The target was a response regulator transcription factor from Microbacteriaceae, possibly a single domain of it.

Target sequence: LIATAAPHLGGRQTDDAERALADLTAREREIFQLIGQGRTNGEIAAALHLSDSTVKAHVGRVLSKLELRNRVDAVIRAYELGVVGH

Starting nanobody, numbered sequentially along the chain: QVQLVESGGGLVQAGGSLRLSCAASGFTSNIIAVRWYRQAPGKEREWVAAINSDDGRTYYADSVKGRFTISRDNAKNTVYLQMNSLKPEDTAVYYCNVKKLISEDYPASYWGQGTQVTVSA

This is the structural model for those sequences.
């Protein structure tokens, strides 16, 4: 899902991005990207053809794996790590 | 009850290679990732590489990309770190780390004892 190597981070990817993504499954990476784009759980469910409860569980796992307190922090982190808009 | 044992460290000349092993026992479900870290004297422990337990995708710190390769042998519950083109700057104690999800939303980390890698000029 993450396109290779477009250097929106000033010409390099950071170790922080690599380390964070290493903890996520492929589906969790998709959901993390959509969170960063500002999608609601309902919008994510529709886009990925999942139930709302399944999306909520995935969002919870993304938050716990990345040690984020809430969805707002996840949006910010997705932006900081450069996963939004790829 | 996860137990991790690193091996394969030693003394090697710059430009040389070593392969580290991390043998795990007591594995249960919910393993998120297996990782390598290293710590040089007087420095903070730094992340080196990881392999995702779900799909086996590999990730590397910039300082080791192209020189180190992490891999997994599921049949032996062993993760390897192949280290090529070693530099004196790679001298450190290398630690294996397993990240696991305990109860639905609570991650925890488990560490091995470490194995010394010394790269002489």

All structures and binding effects described here were inferred by computation, not observed in experiments.

## Candidate 1: Asn52Tyr

Asn52Tyr was strongly disfavored by the calculation relative to the starting design, the initial reference. In the binder's CDR2, Asn52 had hydrogen-bonded to the target backbone at Ala22 and Leu24, whereas the mutant could not be placed reliably. A short amide suits such close backbone bonding, which a bulky ring probably could not reproduce.

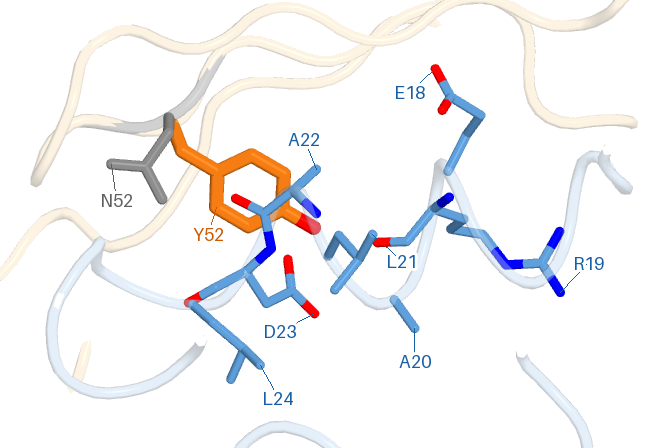
Asn52Tyr overlaid on the reference pose near target Ala22 and Leu24, with the old side chain gray, the new one orange and target residues blue. Here and below, any dashes link polar atoms that lie close in one sampled model; the discussion ignores those that don't recur across predictions.

## Candidate 2: Ile32Glu

Ile32Glu, in CDR1, was predicted to be neutral. Isoleucine had rested against target Asp23 and Lys65, while glutamate kept only Lys65. Binder Ala33 gained packing on target Ala22, and Asp54 a hydrogen bond to the target's Ala26 backbone, but binder Lys99 and Asp105 lost their hydrogen bonds to target Lys65 and Ser64, respectively. Gains and losses may have canceled, and the reference stayed.

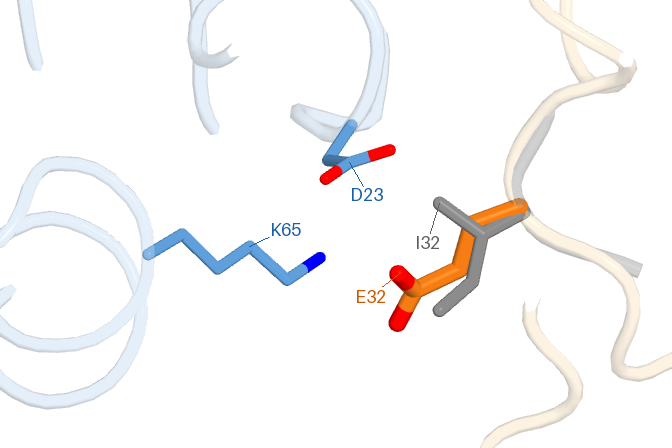
Ile32Glu beside target Asp23 and Lys65, with the old binder overlaid on the new pose.

## Candidate 3: Pro107Leu

Pro107Leu was predicted to be highly deleterious, leaving no dependable model of the complex. This CDR3 proline had only grazed target Ser64, so its contacts did not explain the result. Proline restricts the backbone and may have helped shape the loop.

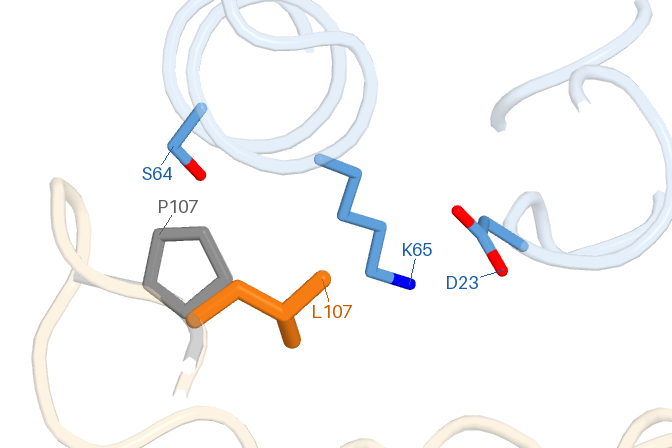
Pro107Leu overlaid on the reference pose near target Asp23, Ser64 and Lys65.

## Candidate 4: Ile32Arg

The calculation strongly disfavored Ile32Arg. No reliable arrangement replaced the isoleucine's packing against target Asp23 and Lys65. Since glutamate had been tolerated, polarity alone was an unlikely cause; arginine's length, or its positive charge beside Lys65, was more plausible.

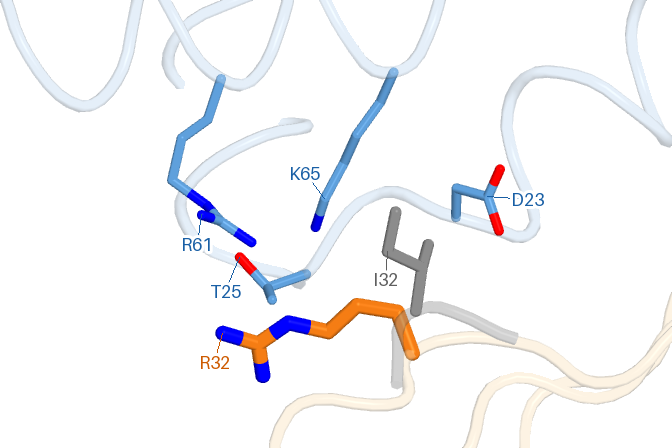
Ile32Arg with target Asp23, Thr25, Arg61 and Lys65.

## Candidate 5: Asn52Leu

Asn52Leu was also predicted to be highly deleterious, and its position on the target was uncertain. Leucine is close to asparagine in size, but its side chain cannot hydrogen-bond to the target backbone at Ala22 and Leu24. Together with the tyrosine result, this suggested a need for both compactness and polarity.

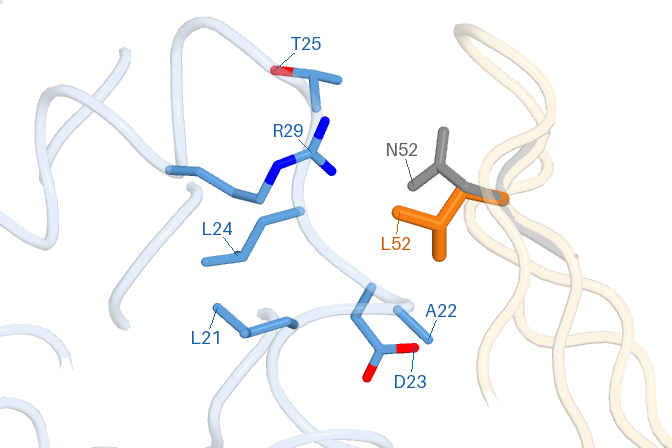
Asn52Leu overlaid on the reference pose near target Ala22, Asp23 and Leu24.

## Candidate 6: Ala33Ser

Ala33Ser, in CDR1, was heavily disfavored by the calculation and yielded no trustworthy complex. Alanine had made only glancing contact with target Ala22 and Asp23, which hardly accounted for so large an effect. The added hydroxyl may have lacked room or a partner.

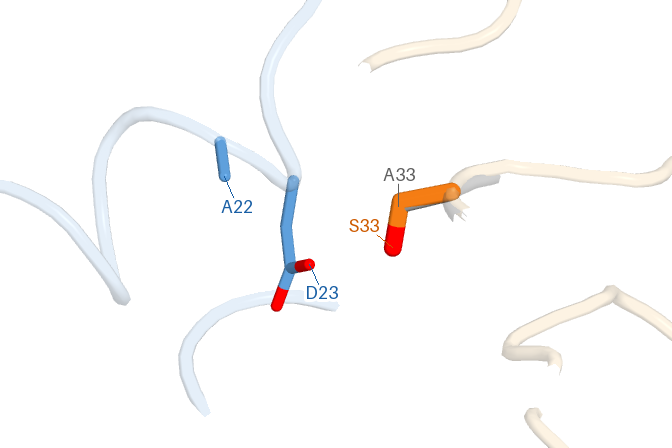
Ala33Ser overlaid on the reference pose beside target Ala22 and Asp23.

## Candidate 7: Arg35Leu

For Arg35Leu, the predicted effect was severely deleterious. The CDR1 arginine had formed a salt bridge with target Asp23, and the mutant had no well-defined placement. Short and uncharged, leucine probably left that carboxylate poorly compensated at the interface.

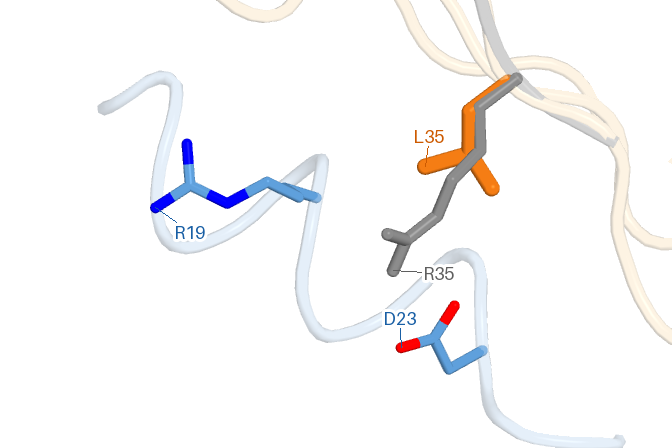
Arg35Leu overlaid on the reference pose near target Arg19 and Asp23.

## Candidate 8: Tyr59Lys

Tyr59Lys was strongly disfavored by the calculation, with no credible docking arrangement. The CDR2 tyrosine had lain against target Glu18, Leu21 and Ala22 while hydrogen-bonding to Arg29. Lysine offers neither a flat ring nor a hydrogen-bond acceptor, and losing this combination was the likely cause.

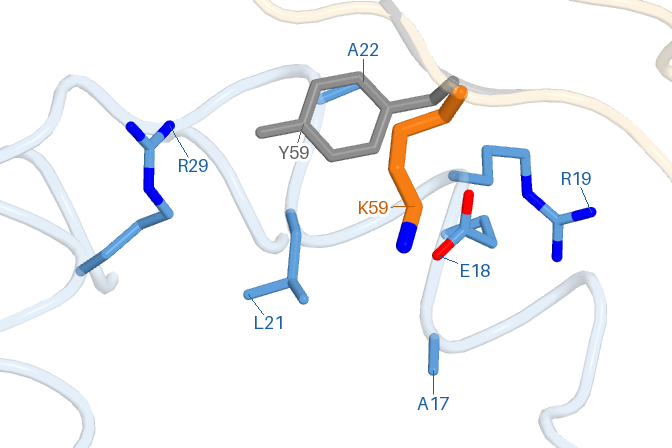
Tyr59Lys overlaid on the reference pose near target Glu18, Leu21, Ala22 and Arg29.

## Candidate 9: Asp105Ile

Asp105Ile was predicted to be beneficial and became the reference. Both residues at this CDR3 position hydrogen-bonded to target Ser64 through their own backbone, so the contacts did not explain the gain. Such a bond can survive a change of side chain, and removing a charge may have lowered the cost of shedding water beside the target helix.

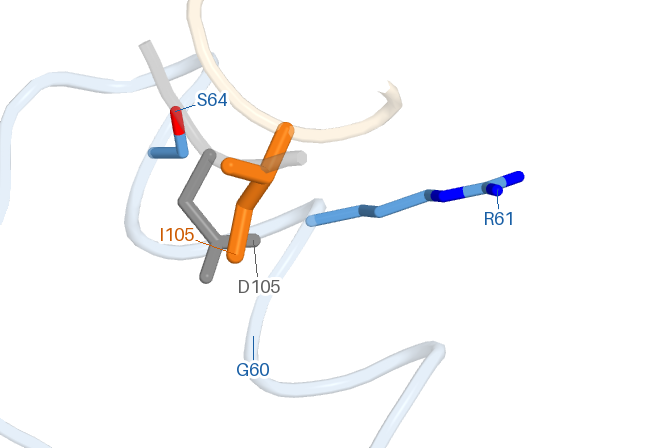
Asp105Ile with target Gly60, Arg61 and Ser64.

## Candidate 10: Glu104Phe

The calculation favored Glu104Phe, which was carried forward with Ile105. The CDR3 glutamate had formed a salt bridge with target Arg61, yet phenylalanine made no persistent target contact. Elsewhere, binder Lys99 gained a salt bridge with target Glu67, and binder Leu101 packed against target Lys65. The benefit may therefore have come indirectly, through a better-seated loop.

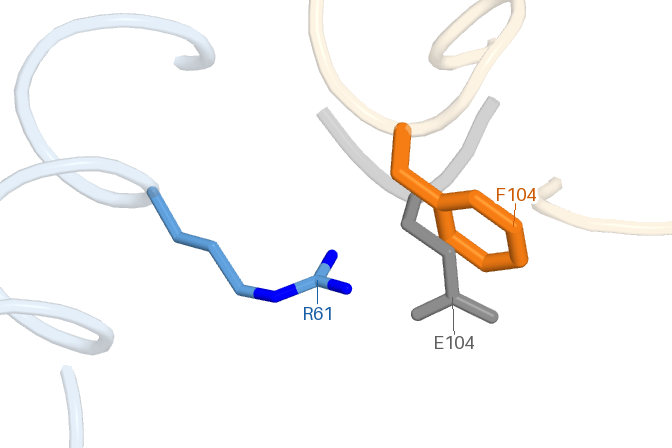
Glu104Phe beside target Arg61.

## Candidate 11: Pro107Thr

Pro107Thr was predicted to be deleterious and was dropped. In the current reference, proline packed against target Glu67, whereas threonine had no lasting contact. Binder Asp54 gained a hydrogen bond to the target's Ala26 backbone, but the newly acquired contacts of binder Lys99 and Leu101 disappeared. As with leucine, the result was consistent with proline organizing CDR3.

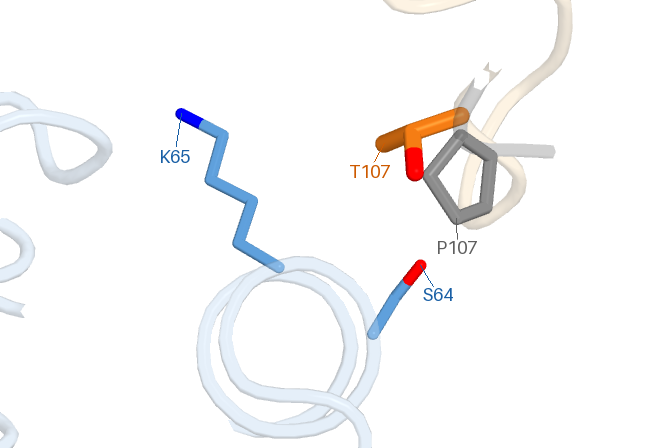
Pro107Thr near target Ser64 and Lys65, with the old binder overlaid on the new pose.

## Candidate 12: Tyr59Leu

Tyr59Leu was heavily disfavored by the calculation and could not be positioned with confidence. Leucine might have preserved some packing on target Glu18, Leu21 and Ala22, but could not hydrogen-bond to Arg29. Hydrophobicity alone appeared insufficient.

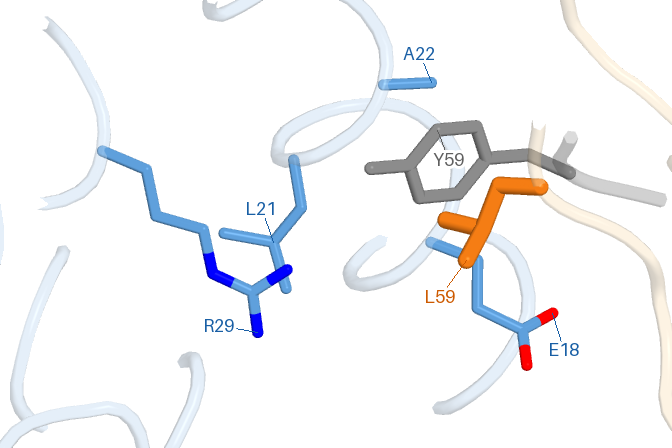
Tyr59Leu with target Glu18, Leu21, Ala22 and Arg29.

## Candidate 13: Tyr59Arg

A large deleterious effect was predicted for Tyr59Arg, again without a reliable complex. Arginine has a flat end group that might have mimicked the ring's packing. Like lysine, however, it cannot accept a hydrogen bond from target Arg29 and would bring a positive charge near it.

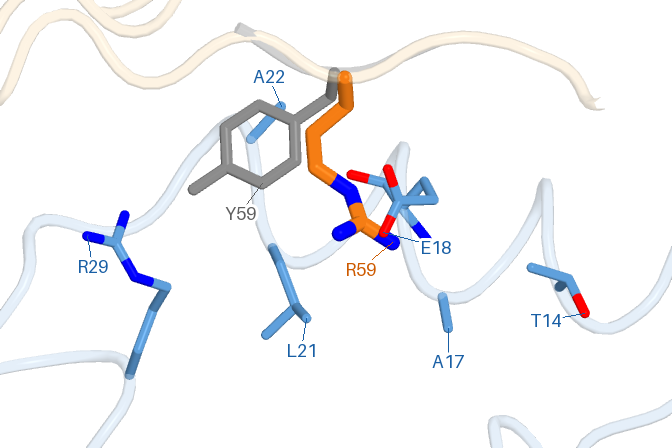
Tyr59Arg overlaid on the reference pose near target Glu18, Leu21, Ala22 and Arg29.

## Candidate 14: Asp54Tyr

The calculation strongly disfavored Asp54Tyr, whose placement remained unresolved. The CDR2 aspartate had packed against target Thr25. A large ring may have crowded this target loop or disturbed the binder turn between Asn52 and Asp55, the latter a salt-bridge partner of target Arg29.

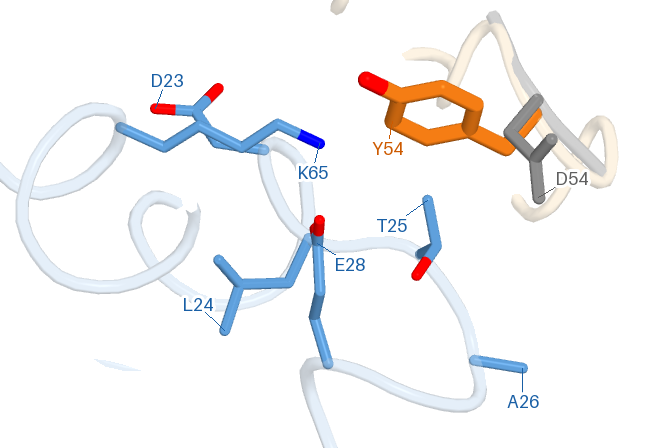
Asp54Tyr overlaid on the reference pose near target Leu24, Thr25 and Ala26.

## Candidate 15: Phe104Trp

Phe104Trp was predicted to be deleterious, so phenylalanine was retained. Tryptophan packed against target Arg61, where phenylalanine had made no persistent contact, so the contacts alone did not explain the decline. As with the original glutamate, touching Arg61 did not ensure a better prediction.

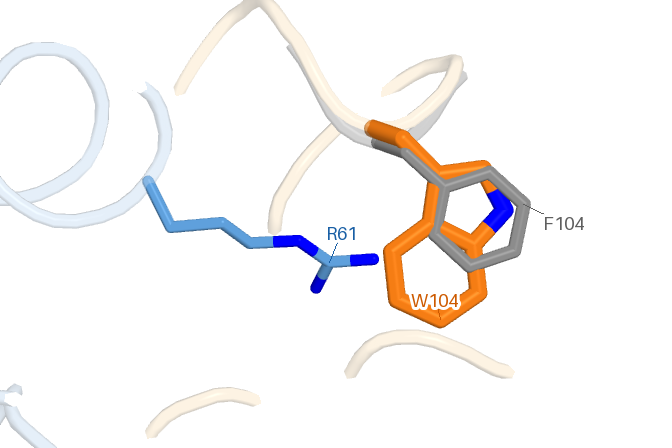
Phe104Trp beside target Arg61.

## Candidate 16: Leu101Trp

Leu101Trp, in CDR3, was favored by the calculation and became the reference. Leucine had packed only on target Lys65, whereas tryptophan also covered Arg61 and Ser64. Its broad ring probably suited the long aliphatic stems of arginine and lysine.

Binder Phe104 gained a backbone hydrogen bond to target Arg61, binder Ile105 packed on target Gly60, and binder Asp54 hydrogen-bonded to the target's Ala26 backbone. Binder Lys99 and Pro107 lost contact with target Glu67, apparently an affordable exchange.

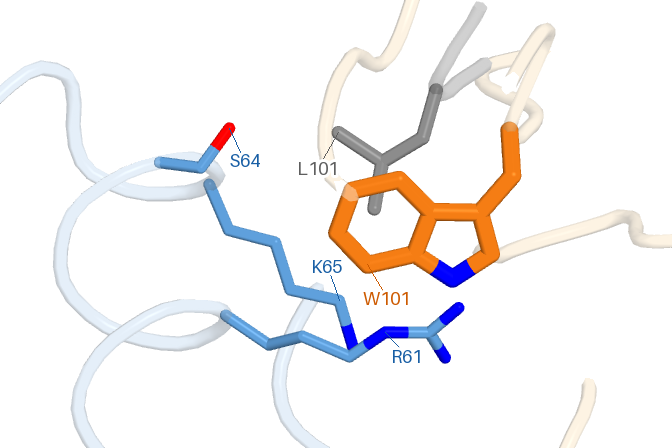
Leu101Trp with target Arg61, Ser64 and Lys65.

## Candidate 17: Tyr59Phe

Tyr59Phe was predicted to be highly deleterious and gave no dependable structure of the complex. Phenylalanine kept the ring that had packed on target Glu18, Leu21 and Ala22, removing only the hydroxyl. This pointed to the hydrogen bond with target Arg29 as important, in agreement with the other substitutions here.

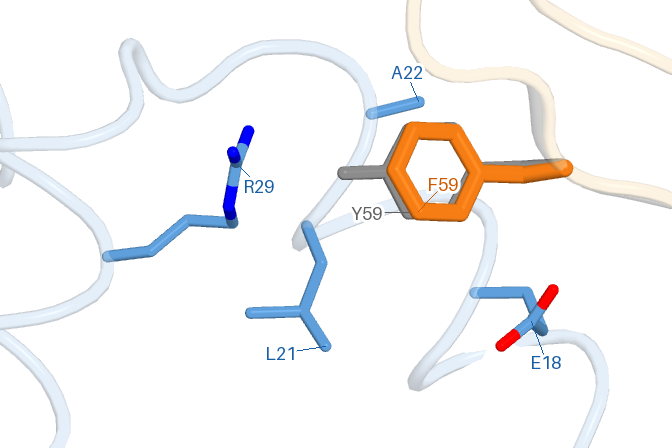
Tyr59Phe overlaid on the reference pose near target Glu18, Leu21, Ala22 and Arg29.

## Candidate 18: Asp54His

Asp54His was strongly disfavored by the calculation, and no convincing placement emerged. Aspartate had packed on target Thr25 and, in this reference, hydrogen-bonded to the Ala26 backbone. Histidine, like tyrosine, added a ring and removed the negative charge; either change could have been responsible.

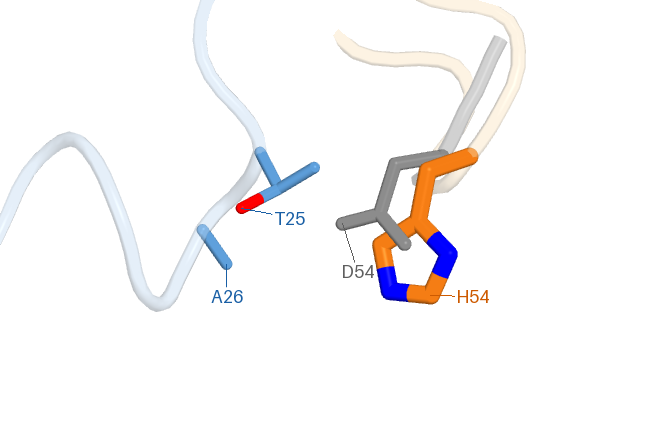
Asp54His overlaid on the reference pose beside target Thr25 and Ala26.

## The resulting design

The best design was candidate 16, carrying Leu101Trp/Glu104Phe/Asp105Ile. The calculation strongly favored it over the starting nanobody and modeled its interface with confidence.

Final sequence: QVQLVESGGGLVQAGGSLRLSCAASGFTSNIIAVRWYRQAPGKEREWVAAINSDDGRTYYADSVKGRFTISRDNAKNTVYLQMNSLKPEDTAVYYCNVKKWISFIYPASYWGQGTQVTVSA

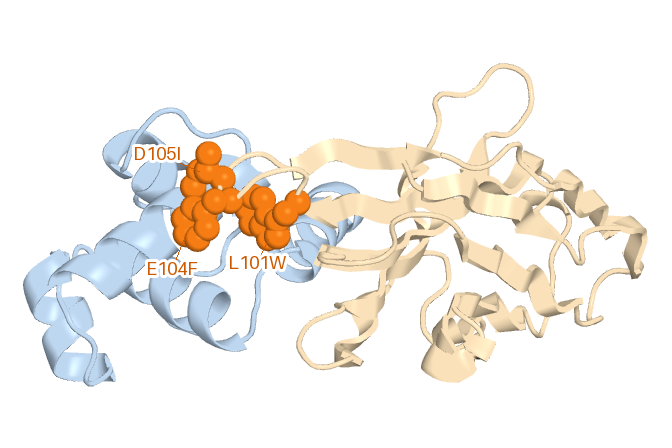
The final complex, with the target pale blue, the binder pale orange and the side chains that differ from the start as orange spheres.

## What the target wants from a binder

The predictions favored preserving a closely fitted, largely polar core against target residues 18 to 29. On the binder, this meant a compact amide at 52 for the Ala22 and Leu24 backbone, arginine at 35 for Asp23, aspartate at 54 beside Thr25 and Ala26, and tyrosine at 59, with its hydroxyl available to Arg29. Binder Trp47, Asp55 and Lys99 also contacted the target, at Glu18 and Arg19, at Arg29, and at Asp23 and Lys65, respectively, but were never varied.

The predicted gains all came from CDR3, facing the target helix from Gly60 to Lys65. Here the calculation favored tryptophan at binder position 101, and phenylalanine at 104 and isoleucine at 105 in place of acidic residues, with proline retained at 107.

The predictions argued against rings at binder positions 52 and 54, leucine at 35 or 52, serine at 33, tryptophan at 104, and every tested replacement of Tyr59 or Pro107. Position 32 tolerated glutamate in place of isoleucine, but arginine there was best avoided.